User: What surface does this nanobody cover on its target, a subtilisin inhibitor domain-containing protein from Micromonosporaceae?

Target: MIRTSAAALATLAALLPAVDPAAAARPRRTELTVSYEAEAGYAAAVTLRCHPAGGAHPRKVKACRLLARVGGDPARLRPVPRMCTLEYAPITARITGRWHGRPLDWSRTFGNRCDMDRTTGVLTAF

Starting nanobody: EVQLVESGGGLVQAGGSLRLFCAASGFTFDDYYDAWLRQAPGKRREWVATILKDGSASYADSVKDRFTISRDNAKNTVSLQMNSLKPEDTAIYFCARNRYDDSGGGYRPTFYWGQGTQVTVSS

Structure prediction before any mutation:
Amino acid sequence: MIRTSAAALATLAALLPAVDPAAAARPRRTELTVSYEAEAGYAAAVTLRCHPAGGAHPRKVKACRLLARVGGDPARLRPVPRMCTLEYAPITARITGRWHGRPLDWSRTFGNRCDMDRTTGVLTAF
Amino acid sequence: EVQLVESGGGLVQAGGSLRLFCAASGFTFDDYYDAWLRQAPGKRREWVATILKDGSASYADSVKDRFTISRDNAKNTVSLQMNSLKPEDTAIYFCARNRYDDSGGGYRPTFYWGQGTQVTVSS
């Protein structure tokens, strides 16, 4: 009795997932909504596109540049050393969408507008 | 002196359309954008759409593909075309103009508001 083990010498064409040439050629998209909402009831939002700068952000070139300095991670934004009052007037900033094709969903509540402005800078300067 | 006046609100059946208008007058500054916000009974005012002077527009997810913001710079008007209206679109709609500082951070924008126009969408 001869047991033939079919050890398939599968040449390892390991099935690398086929790279979609069109997907590899597409620019990675940056399309974001930047918004803030104050507990006092005012709110604003704009779209921001980068590479090239676009959308309805009035400071889109500077906003894209600032976001690039933190590698698309708003949690890395640091406040400028600027005095703010201790007024309690909460405001929440939010950045959602895609940065270079990857999801971005960030939000933070600040104690007041001054504290938000010194941290988020031109991104929320609208 | 400065003024924003909304019009075009009314009662409409679900699935219907309305066009809102906002007339701006008395403004002398150039660094601004216009927006529509809305406030449903018992809720906070929420952002609907933004338009820059160059026509670039942004929309809240809840209205995207149904609403279109536009502007006529010669007439100094902003409009909001609202299609496929739903009962949850029922609100007072406000036109807003926001002045922004071109220097970046540290500036607080100045919001100017109209009186609002009521939109009611019945089931």

Reply: It covers the target's strand residues Y36, E37 and Y42 through T47, the loop around P58, and the terminal F126. Both chains are numbered sequentially, without an antibody scheme. All structures and effects on binding here are computed, not measured. The starting nanobody is our first reference.

User: What do the binder replacements P109->D and F111->V do?

Reply: In CDR3, P109 rests against target R113 and F126, and F111 against target Y36, Y42 and A44. The variant is predicted to bind far worse, with no reliable placement. Lost nonpolar contact may be responsible, but neither replacement can be singled out.

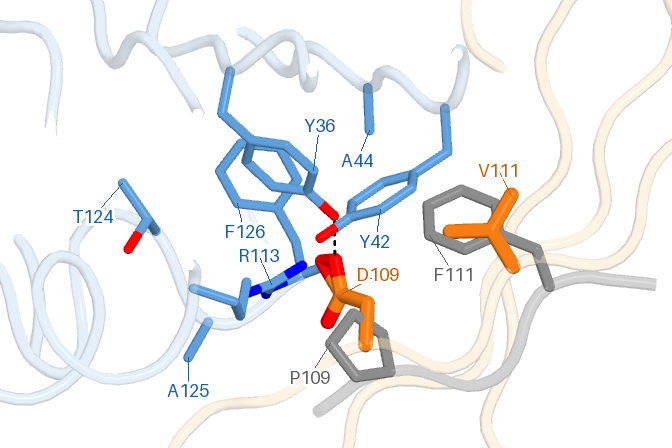
P109->D and F111->V are shown with old side chains gray, new ones orange and target residues, including Y42 and F126, blue. In every panel, a dashed line is a polar contact in that particular model; some don't hold up in repeat predictions, and the text doesn't count them.

User: And L52->D with A57->F?

Reply: In CDR2, L52 lies against target A56 and P58, while A57 grazes target T47 and A56. Together they are predicted to weaken binding greatly, and no clear complex emerges. Charge beside a nonpolar patch or added bulk could be the cause.

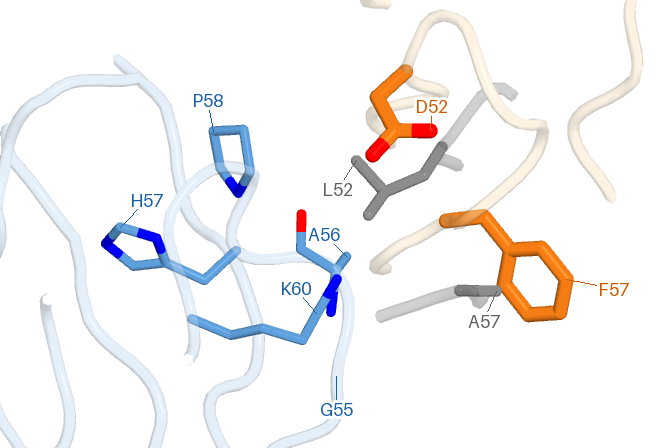
L52->D and A57->F appear beside target A56 and P58.

User: What about S58->I?

Reply: S58 in CDR2 contacts target V46 and T47, hydrogen bonding to both the backbone and side chain of T47. Isoleucine is predicted to impair binding severely. The nanobody's position becomes uncertain, plausibly because a larger side chain displaces the bonding hydroxyl.

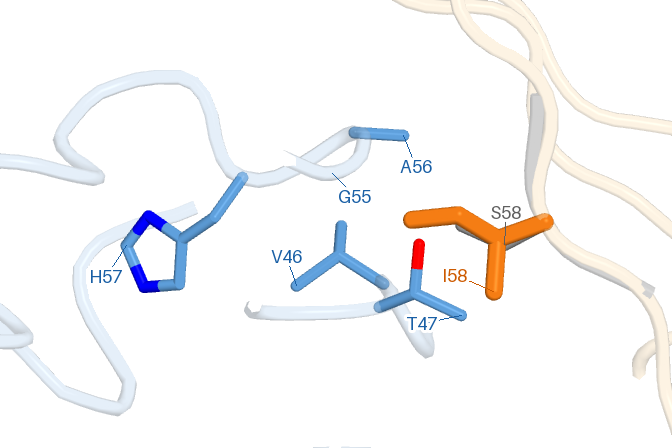
S58->I is overlaid on the reference pose near target V46 and T47.

User: How about S103->E with Y107->F?

Reply: In CDR3, S103 has no consistent partner, and Y107 brushes target R113 and D117. This variant is predicted to bind better and becomes the reference. E103 lightly touches target R59 and K62, F107 grazes target R59 and D117, and binder L37 gains contact with target A43. Glutamate near positive charges may help, but these faint contacts establish neither replacement as the cause.

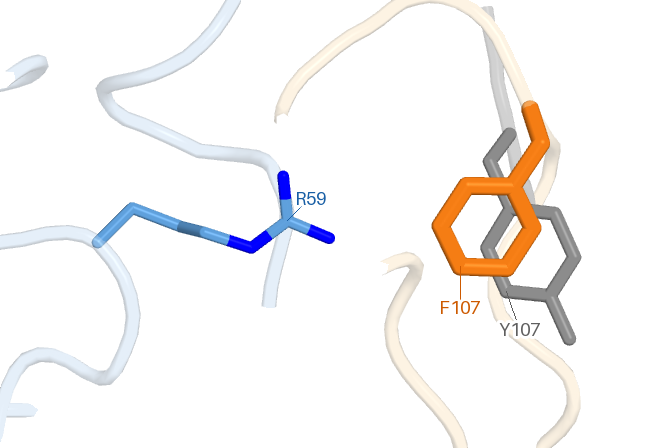
Y107->F is shown with target R59.

User: What does Y33->M do?

Reply: Y33 in CDR1 leans on target F126. Methionine is predicted to strengthen binding greatly and is carried into the reference. It reaches target V46 as well as F126, although binder L37 loses target A43 and binder F111 loses target Y36. A flexible nonpolar chain probably fits this hydrophobic spot better than a rigid ring.

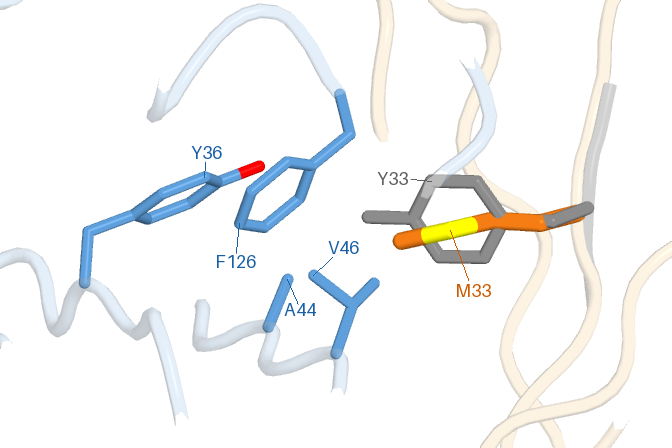
Y33->M appears with target V46 and F126.

User: And E103->S with F111->L?

Reply: E103 now skims target K62, while F111 sits against target Y42 and A43. The pair is predicted to bind much worse, leaving no dependable pose. Either the lost charge or the lost ring could matter.

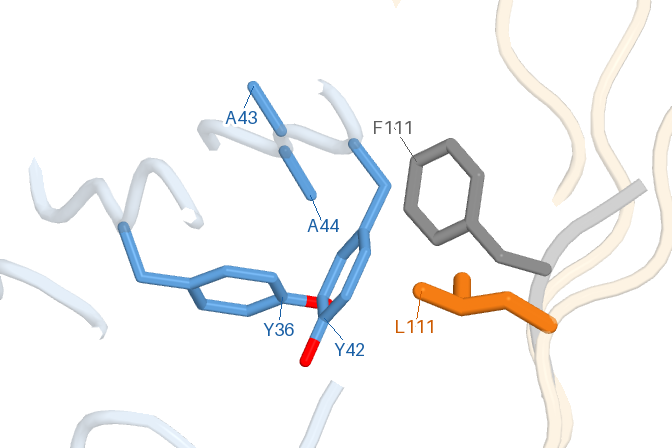
F111->L is drawn beside target Y42 and A43.

User: What about M33->L with D102->G?

Reply: M33 contacts target V46 and F126, and D102 in CDR3 just reaches target R59. Predicted binding is about unchanged, so the reference stays. L33 keeps only target F126, and G102 still grazes R59. Leucine seems an adequate nonpolar substitute, though the two effects might offset each other.

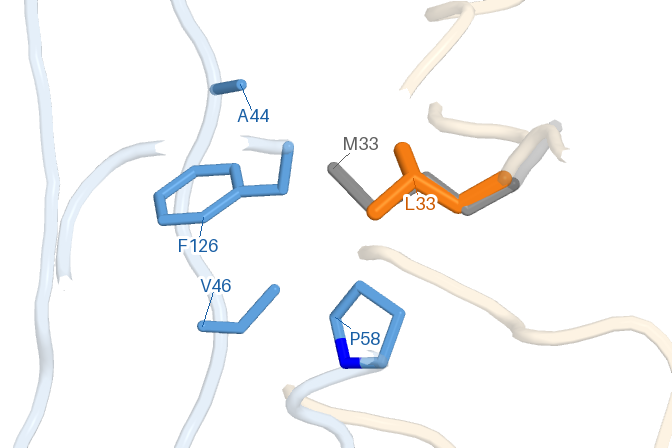
M33->L is shown near target V46 and F126.

User: How do G106->Y and F111->V fare?

Reply: G106 in CDR3 makes no lasting contact, whereas F111 meets target Y42 and A43. These replacements are predicted to impair binding heavily. Y106 reaches target R82, and binder R44 and D102 settle against target E37 and R59 respectively, but V111 only brushes target Y36 and Y42. Valine may be too short, although its effect is not isolated.

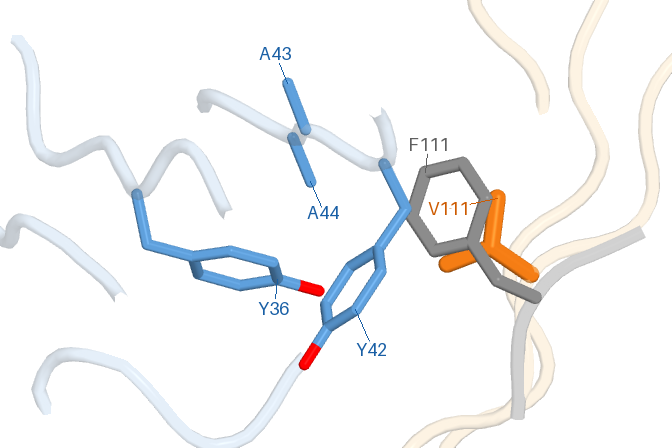
F111->V appears with target Y36 and Y42.

User: And F111->W alone?

Reply: Replacing the ring that meets target Y42 and A43 with tryptophan is predicted to weaken binding sharply. W111 contacts target A44 and hydrogen bonds to target Y36, while binder N98 loses its bond to Y36. Binder F107 gains a backbone hydrogen bond to target R113 and contacts with D117 and A125. The larger ring apparently rearranges CDR3, so added contacts need not mean a better fit.

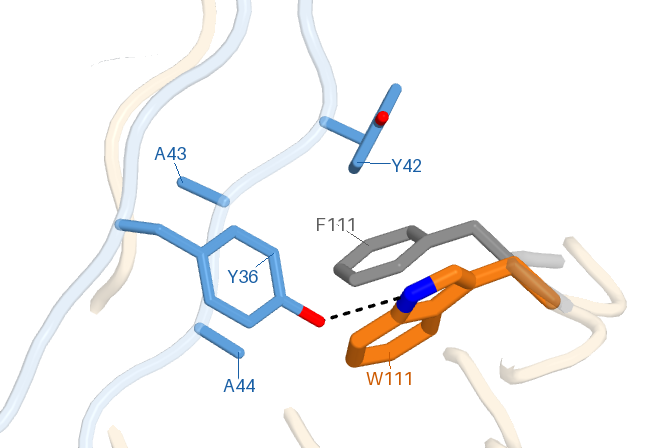
F111->W is drawn with target Y36, Y42 and A44.

User: What happens with S58->H?

Reply: The serine lies against target V46 and hydrogen bonds to T47. With histidine, the nanobody is predicted to bind far worse and has no settled placement. Histidine can form hydrogen bonds too, so size and geometry probably matter here beyond polarity.

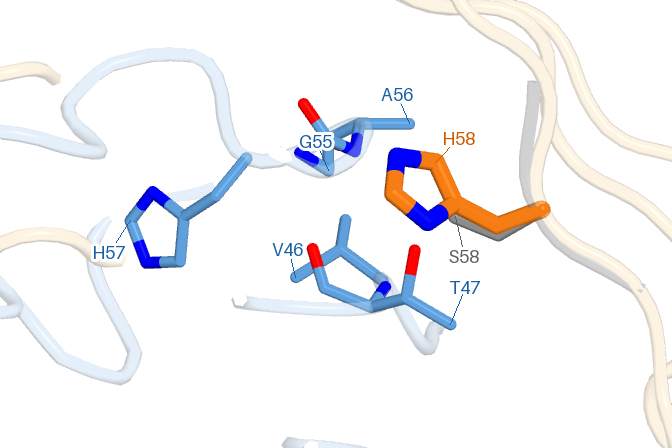
S58->H is overlaid on the reference pose beside target T47 and A56.

User: And S58->K with G105->E?

Reply: S58 engages target V46 and T47, while G105 in CDR3 skims target R82. This combination is predicted to impair binding greatly, and its pose is unreliable. Lysine may disrupt the bonds to T47, though the glutamate could also contribute.

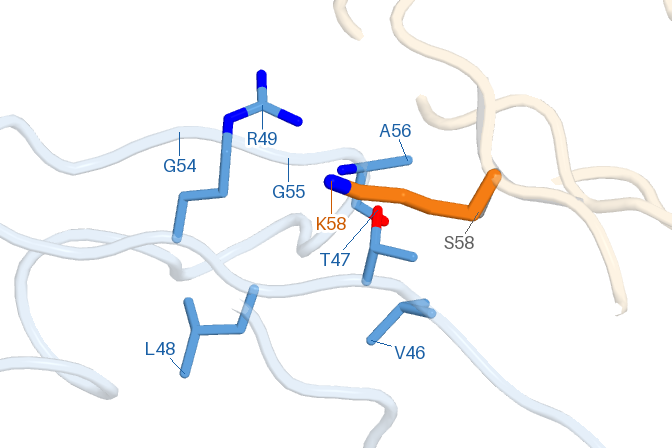
S58->K is laid onto the reference pose near target V46 and T47.

User: What about D101->W with F111->M?

Reply: D101 in CDR3 lightly touches target R59 and A125, and F111 rests on target Y42 and A43. The variant is predicted to bind about as well, leaving the reference in place. W101 makes a backbone hydrogen bond to target R59 and contacts D117 and A125, while M111 retains both of phenylalanine's partners. Flexible methionine may mimic the ring, or tryptophan may compensate for a loss.

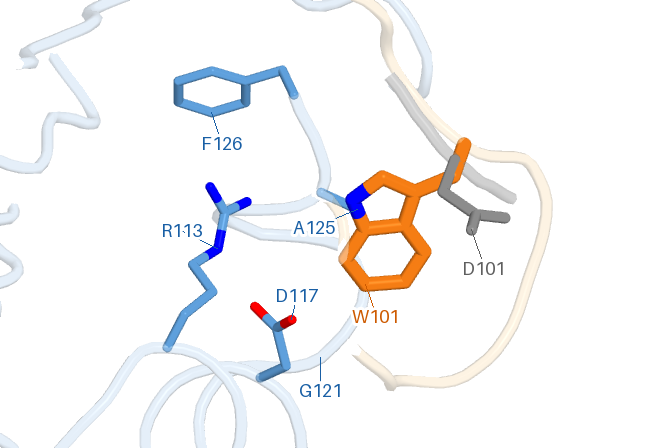
D101->W is shown with target D117 and A125.

User: How about N98->Y with F111->S?

Reply: N98 in CDR3 hydrogen bonds to target Y36, near where F111 meets target Y42 and A43. The pair is predicted to weaken binding severely. No trustworthy arrangement results, perhaps because both neighboring interactions are disturbed at once.

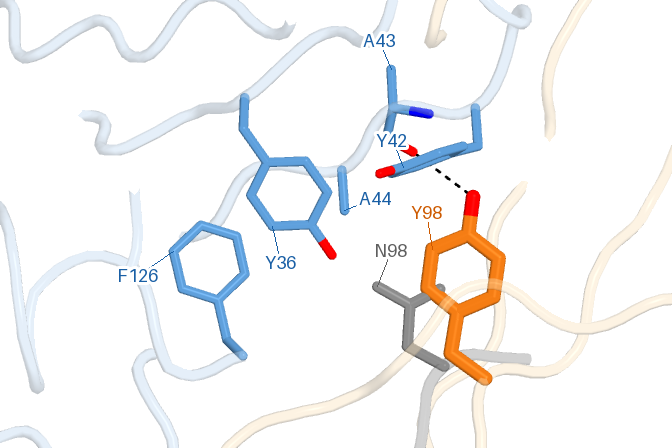
N98->Y appears beside target Y36 and Y42.

User: And F111->I alone?

Reply: With isoleucine replacing the ring against target Y42 and A43, the nanobody is predicted to bind much worse. I111 keeps only Y42, while binder L37 picks up target A43. Hydrophobicity alone seems insufficient, and a chain branching near the backbone may lack the necessary reach.

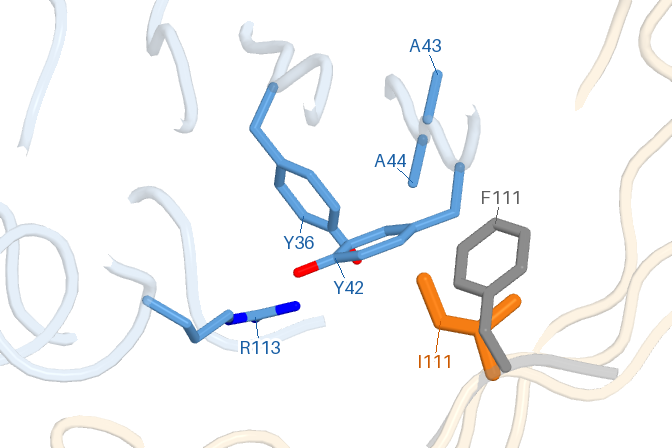
F111->I is drawn near target Y42 and A43.

User: What does L52->N do?

Reply: L52 covers target A56 and P58. Asparagine is predicted to impair binding greatly. Yet it keeps both contacts and hydrogen bonds to the backbone of A56, while binder D54 gains a salt bridge with target K60. The contacts do not explain this result, though burying a polar amide may be costly.

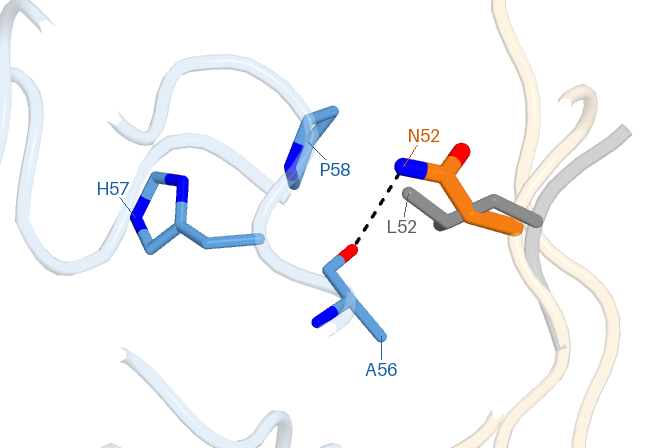
L52->N is shown beside target A56, H57 and P58.

User: Which design comes out best overall?

Reply: The reference carrying Y33->M, S103->E and Y107->F is predicted to bind far better than the start, with a confidently modelled interface.

Final nanobody: EVQLVESGGGLVQAGGSLRLFCAASGFTFDDYMDAWLRQAPGKRREWVATILKDGSASYADSVKDRFTISRDNAKNTVSLQMNSLKPEDTAIYFCARNRYDDEGGGFRPTFYWGQGTQVTVSS

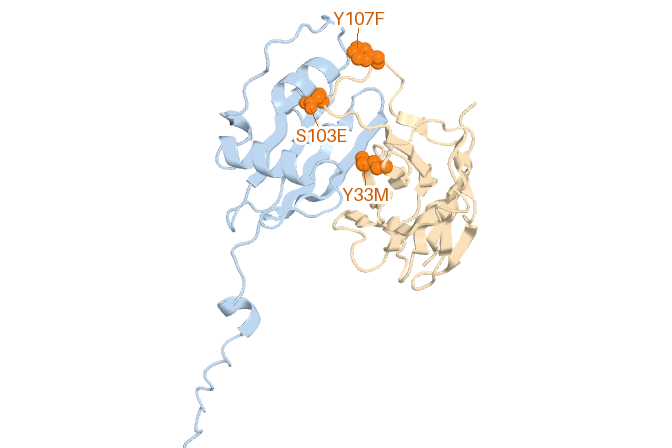
The final complex shows the target in pale blue, the binder in pale orange and the changed side chains as orange spheres.

User: What does this target want from a binder?

Reply: The predictions favor well-fitted nonpolar side chains: methionine at binder position 33 against target V46 and F126, leucine at 52 against target A56 and P58, and phenylalanine at 111 against target Y42 and A43. Leucine at 33 and methionine at 111 appear tolerated, though each is seen only alongside another replacement. The predictions also favor a small serine at 58 bonding to target T47, and binder E103 and F107 as a pair.

Binder R44, W47, T50, S56, N98, Y100 and W113 complete the modelled interface, but none is varied alone. The changes to avoid, by these predictions, are larger side chains at 58, polar ones at 52, and small, branched aliphatic or oversized ones at 111.